The surface this binder covers is a mostly hydrophobic stretch of several helices, bordered by polar side chains. It belongs to a target combining parts of human DNA polymerase kappa and the DNA repair protein REV1.

Target sequence: GPHMHKKSFFDKKRSERGSDAGSAGDGASNLAGAVEFNDVKTLLREWITTISDPMEEDILQVVKYCTDLIEEKDLEKLDLVIKYMKRLMQQSVESVWNMAFDFILDNVQVVLQQ

Starting binder, with 80 residues in three helices: MSKKKRLMFSRLFRRLYRALIRLLRKIDPELAEKRAEMFEDIDEGLDEIFEEAEEKGLSEEEAEKAFEEVVKKVKKKMAR

Backbone model:
Amino acid sequence: GPHMHKKSFFDKKRSERGSDAGSAGDGASNLAGAVEFNDVKTLLREWITTISDPMEEDILQVVKYCTDLIEEKDLEKLDLVIKYMKRLMQQSVESVWNMAFDFILDNVQVVLQQ
Amino acid sequence: MSKKKRLMFSRLFRRLYRALIRLLRKIDPELAEKRAEMFEDIDEGLDEIFEEAEEKGLSEEEAEKAFEEVVKKVKKKMAR
């Protein structure tokens, strides 16, 4: 039979959710594209623990998610995403990335103080 | 760390700081330019560190020291 198209991680998550968005338990701002924090965590874990290459669409969605958090000044969630990424990177030998992503966090605070 | 994971982190790092700079440009263009130069210098330094690691085999401690020197150089440049 024909090869199935590889669905992006976030395309799969949208399909699994169906129609119901649920009520607003967090009081968080509306994030475009229905990307949820737990989905981002799951994707990052898959990237670090597997040999699969990330799809471009999923990288762009993670960037958009983080950008939306910055624009909404939700430093708490952005900090959690980056800290989770750092925790997963401790499973890797390249501590230099921990230092580089700390640099991003420092500069997020600069942006928010403007 | 595998070459694939390094390329993934490099791609993510670049896209994140460029997105941050794009937003900062809307607020404070002068600061955005200074921060953009800083991040580009850091990114270049990371590329050099990982290239050297492939050629010569750097320990984690050596790579960390090299990154600290990159940061020191960037700070000196920004103080001008």

All structures and binding outcomes here are computed predictions, with no affinity measurements behind them. Each candidate is made from, and compared with, the best design so far, called the parent sequence.

Problem: In the binder's first helix, R11 grazes target E56 and L12 packs on target M85 and F101. In its third, F67 covers target V96, M99 and A100. How would you rate R11E, L12V and F67A together?

Solution: Harmful, by prediction, and no reliable pose emerges. Two hydrophobic side chains shrink and like charges approach, so any of these substitutions could contribute.

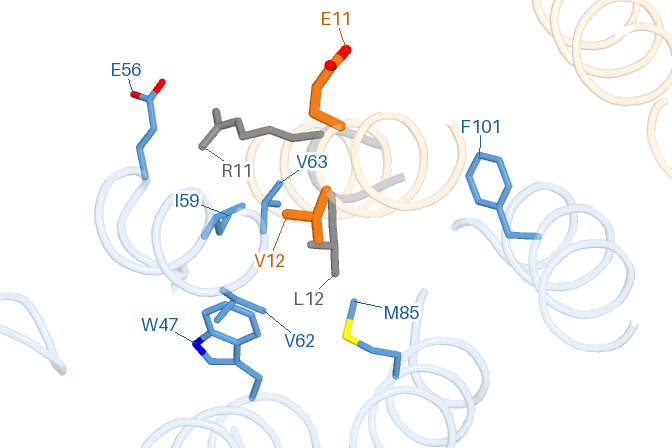
L12V and R11E near target E56, M85 and F101, with old side chains gray, new ones orange and target residues blue. Each close-up shows one of several predicted models, with close polar atoms joined by dashes; the discussion ignores those that don't recur across predictions.

Problem: Binder F13 sits against target W97, A100, F101 and I104, while L31, in the second helix, touches target Q114. Do F13M and L31Q make a better or a worse binder?

Solution: A worse one, as modelled, again without a trustworthy pose. Flexible methionine may fill the aromatic site poorly, though L31Q could share the blame.

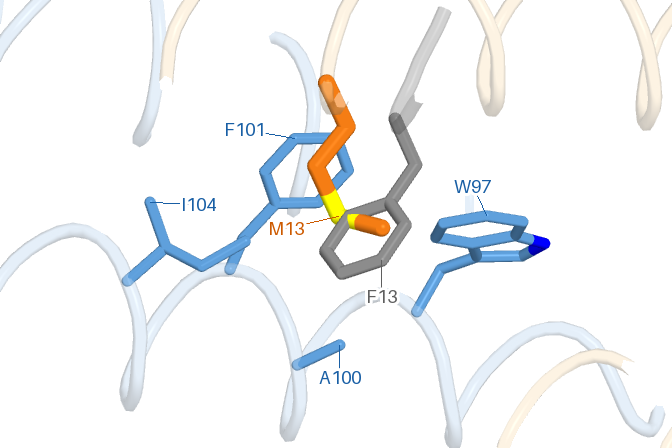
F13M with target W97, A100, F101 and I104.

Problem: Binder M8, early in the first helix, rests on target W47 and P54. Can you tell whether M8I improves or worsens binding?

Solution: It improves predicted binding and is carried forward. I8 keeps target W47 and trades P54 for I59, while binder L16 and A19 reach target I70. Better hydrophobic packing seems to outweigh a lost salt bridge between binder R15 and target E56.

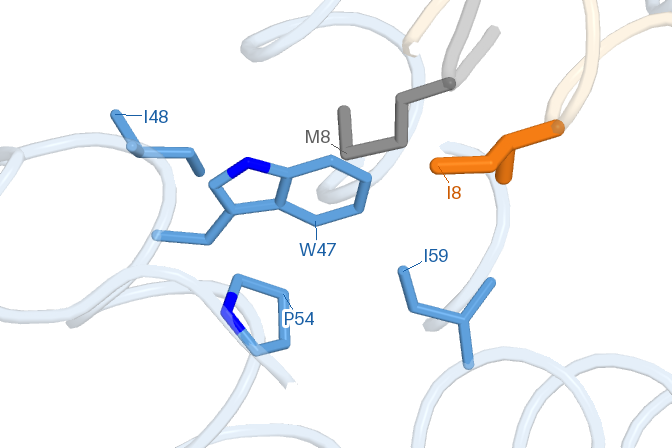
M8I among target W47, P54 and I59.

Problem: Binder I8 now touches target W47 and I59. In the third helix, E60 hydrogen-bonds to target S95, and V71 skims target F103. How should I8F, E60Q and V71F rank against the parent sequence?

Solution: Above it, the prediction says, and all three stay. F8 additionally reaches target L44, and F71 packs on target F103, while Q60 loses the hydrogen bond. The larger rings plausibly fill spare room, but their individual worth is unresolved.

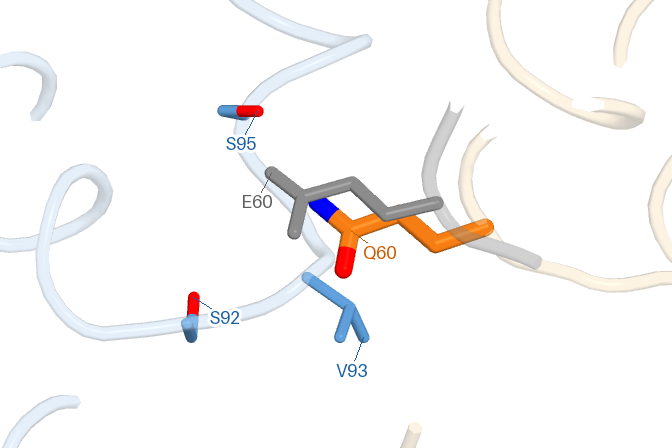
E60Q near target S92, V93 and S95, with the old binder laid onto the new pose.

Problem: Binder M38, in the second helix, packs on target F103, and E64, in the third, hydrogen-bonds to target S95. Any binding penalty from M38G and E64N?

Solution: None; a bonus is predicted, and this becomes the parent sequence. N64 keeps the bond with a shorter, neutral side chain, and G38 largely leaves the target's F103. Binder K5 gains a hydrogen bond to the backbone of target T50, but these contacts do not clearly explain the improvement.

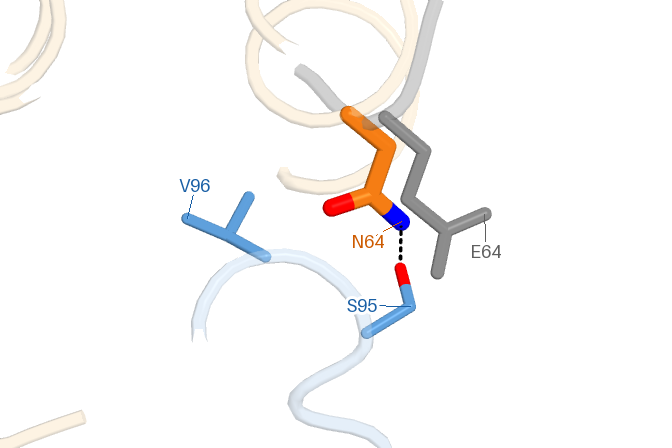
E64N beside target S95 and V96.

Problem: Binder K26, in the first helix, has no lasting target contact; R35, in the second, hydrogen-bonds to target N107. What rating do K26E and R35M deserve?

Solution: Harmful, according to the model. E26 still lacks a partner, M35 settles on target V108, and the pose shifts, costing binder K5 its bonds to the target backbone. Methionine cannot replace arginine's hydrogen bond, which may matter here.

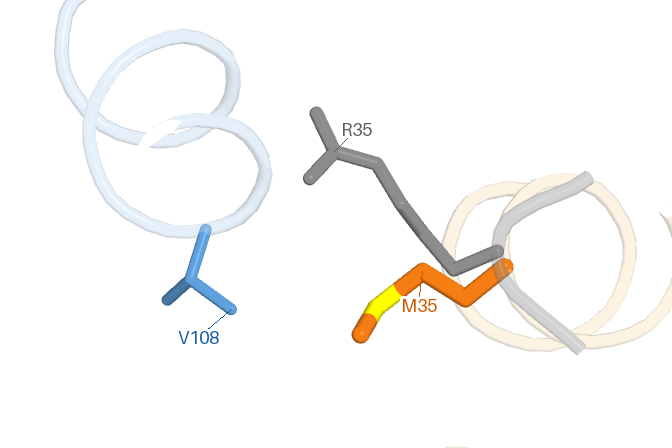
R35M near target V108, with the old binder overlaid on the new pose.

Problem: Binder I27 ends the first helix against target Q114, and V74, in the third, packs on target F103. Is the binder better or worse with I27F and V74R?

Solution: Far worse, in the prediction. F27 retains the same partner, but R74 makes no steady contact, and binder F39 also loses target F103. A charged side chain probably suits this hydrophobic patch badly, although it is not tested alone.

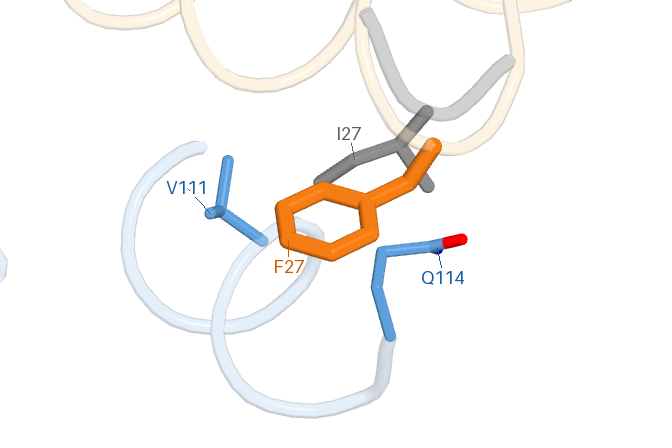
I27F beside target V111 and Q114.

Problem: Binder R15, midway along the first helix, touches target V63; N64 bonds to target S95, and F71 packs on target F103. Do R15Q, N64M and F71I improve or worsen binding?

Solution: They are expected to worsen it. Q15 and I71 keep their partners, while M64 exchanges the hydrogen bond for packing on target M99. Losing that bond, or the ring at 71, could be responsible.

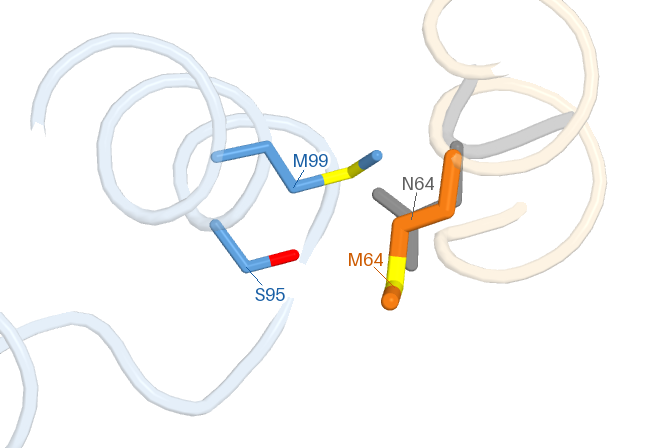
N64M near target S95 and M99, with the old binder superimposed on the new pose.

Problem: Binder A19, in the first helix, lies against target I70, and R35 bonds to target N107. Where do A19I and R35S rank against the parent sequence?

Solution: Far below it in predicted binding. The pose moves, putting I19 on target W47, V62 and M85, while S35 hardly reaches target N107. Isoleucine may be too bulky for alanine's place, and serine too short for arginine's.

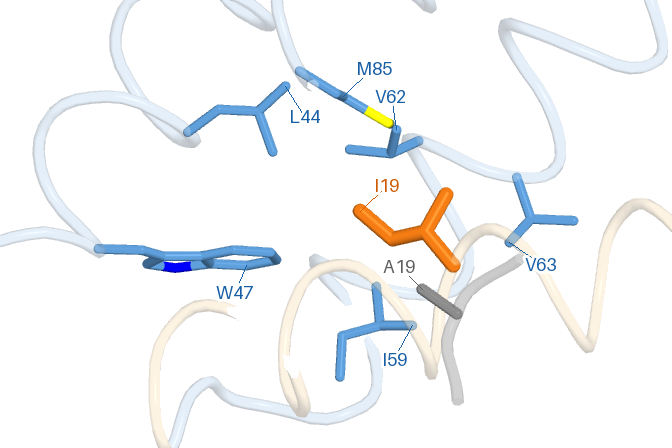
A19I among target W47, V62 and M85, with the old binder laid onto the new pose.

Problem: Is there a binding penalty from R35M alone, at the binder's hydrogen bond to target N107?

Solution: Yes, a large computed penalty. M35 packs on target N107 without bonding, the pose shifts, and binder K5 loses its backbone bonds to target W47 and T50. This isolates position 35 and suggests that arginine helps hold the whole binder in place.

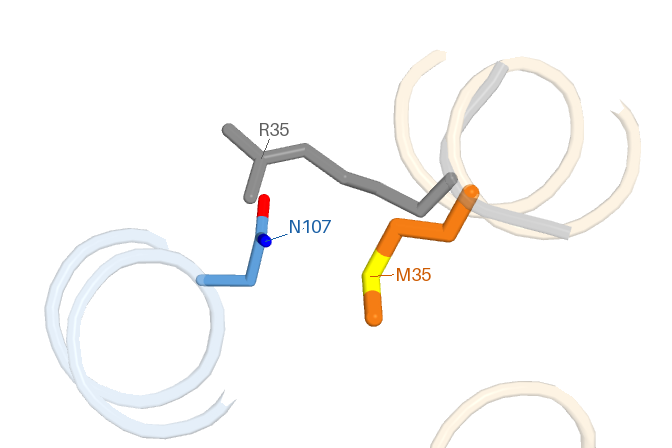
R35M at target N107, with the old binder overlaid on the new pose.

Problem: Binder L23, late in the first helix, touches target V111, and F67 covers target V96, M99 and A100. How would you rate L23F with F67Y?

Solution: Very harmful, by prediction. F23 adds target I70 and E71, but Y67 keeps only target V96. The added hydroxyl may fit this nonpolar site poorly, or the ring at 23 may crowd the interface.

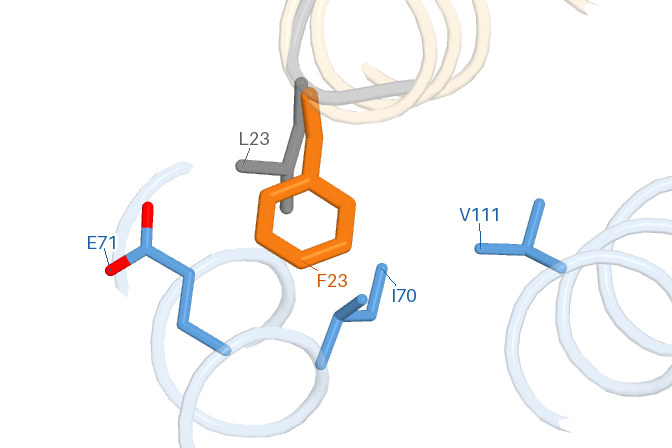
L23F against target I70, E71 and V111, with the old binder superimposed on the new pose.

Problem: Binder S10, in the first helix, touches target W97, while Q60 brushes target V93 and E94. Do S10I and Q60Y give a better or a worse binder?

Solution: A much worse one, as modelled. I10 stays on target W97 and Y60 packs on target E94, but binder F39 loses target F103 and I104. The added bulk may unseat the second helix; which substitution matters is unclear.

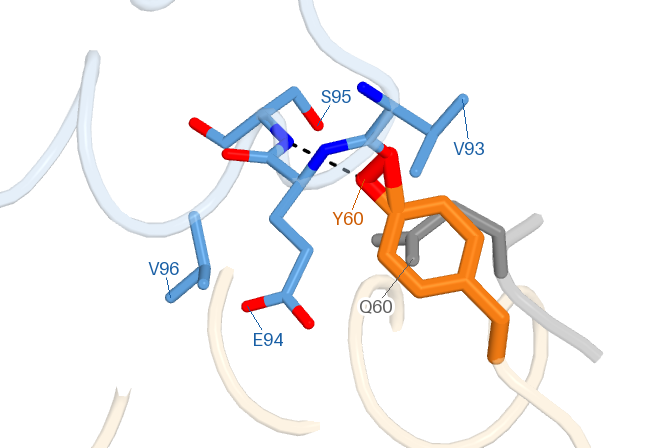
Q60Y near target V93, E94 and S95.

Problem: Binder R35 bonds to target N107, and E68, in the third helix, rests on target M99. Can you tell what R35F and E68T do to binding?

Solution: They greatly worsen it, the model predicts. Both new residues touch the old partners, yet the hydrogen bond is gone. Mere contact with target N107 again appears insufficient, though E68T may contribute.

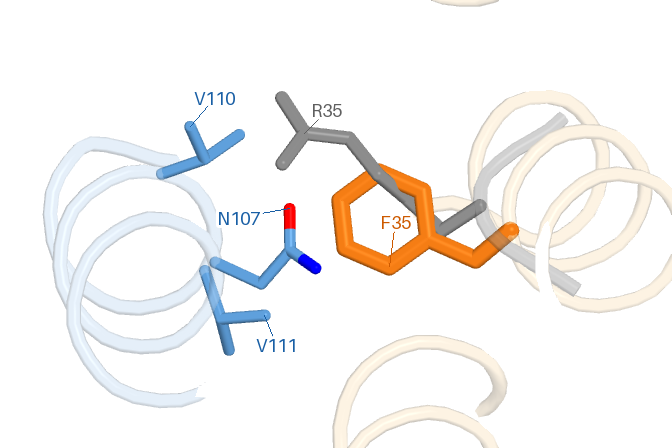
R35F beside target N107, V110 and V111.

Problem: In the binder's first helix, S10 touches target W97 and Y17 grazes target I104. How should S10L with Y17G rank?

Solution: Above the parent sequence in predicted binding, so both are kept. L10 packs on target W97, which binder F13 leaves; G17 stays marginal, and binder L31 gains target V110. Leucine favors helices more than isoleucine does, and removing tyrosine may relieve crowding, but neither effect is isolated.

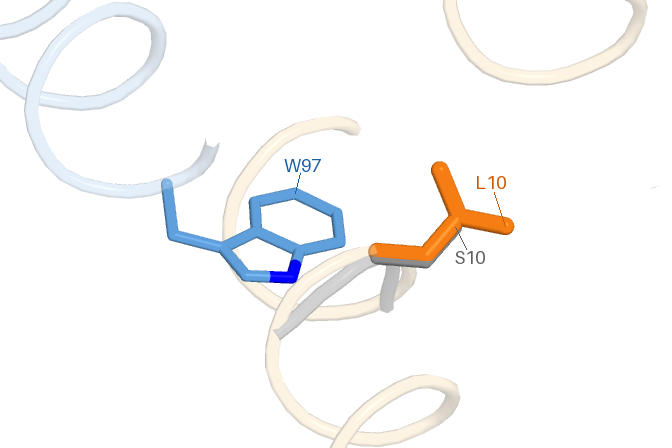
S10L against target W97.

Problem: Binder D28, in the loop after the first helix, skims target Q114, and R35 still bonds to target N107. Any penalty from D28S and R35M?

Solution: Yes, a large one is predicted. S28 has no lasting contact, M35 only packs on target N107, and the pose shifts. The missing hydrogen bond is again the likely cause.

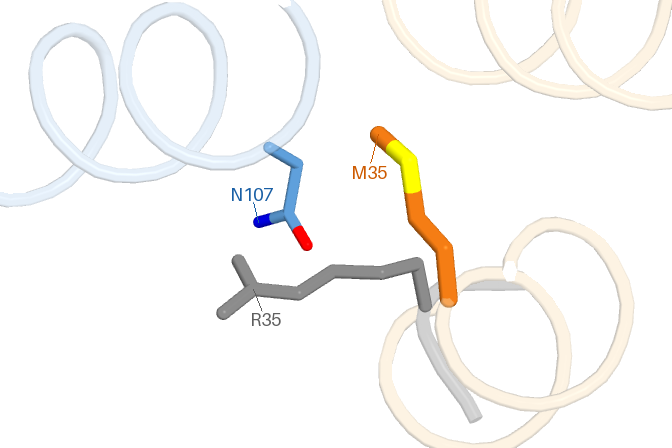
R35M next to target N107, with the old binder laid onto the new pose.

Problem: Binder F9 nestles in the first helix's interface among target I48, M85, M89, W97 and F101; F71 covers target M99 and F103. How would you rate F9Q and F71L?

Solution: Very harmful, the computation says. The pose shifts, Q9 keeps only target W97 while bonding to the backbone of target L88, and L71 leaves target F103 for A100. A new hydrogen bond probably cannot repay the lost aromatic packing.

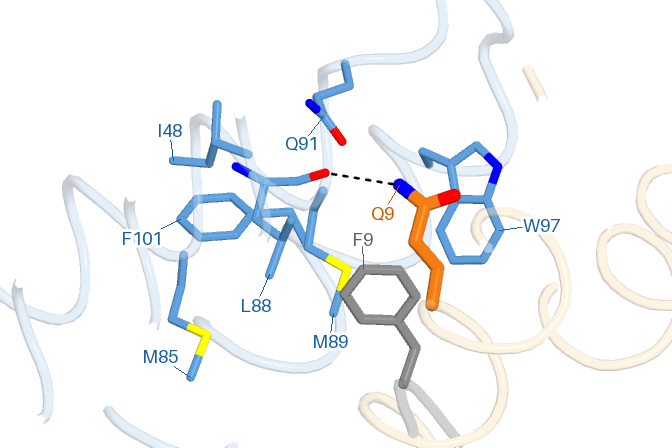
F9Q among target I48, M85, L88, M89, W97 and F101.

The best design carries M8F, S10L, Y17G, M38G, E60Q, E64N and V71F. It has a confidently modelled interface and is predicted to bind far better than the starting binder.

Its sequence: MSKKKRLFFLRLFRRLGRALIRLLRKIDPELAEKRAEGFEDIDEGLDEIFEEAEEKGLSQEEANKAFEEVFKKVKKKMAR

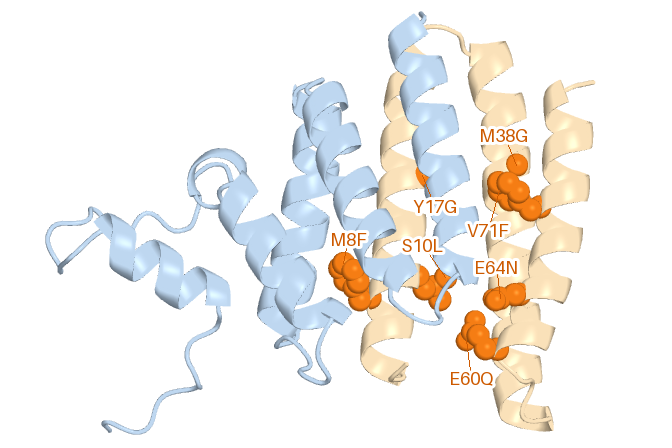
The whole final complex, with the target pale blue, the binder pale orange and side chains that differ from the start as orange spheres.

What does this target want? The predictions favor a hydrophobic first helix, with binder F8 on target L44, W47 and I59, and binder F9, L12 and F13 around target F101. They favor leucine at 10 against target W97 and small residues at 17 and 19. From the other helices, binder F39, F67, F71 and V74 cover the patch around target M99 and F103. Most of these preferences rest on combined substitutions and remain tentative.

The clearest polar preference is binder R35 bonding to target N107, since every candidate replacing it fares worse in prediction. Binder K5 and N64 add hydrogen bonds to the target backbone and to target S95. The predictions argue against giving up such bonds for packing, shrinking the central hydrophobic side chains, or putting polar or charged groups at binder positions 9, 67 and 74.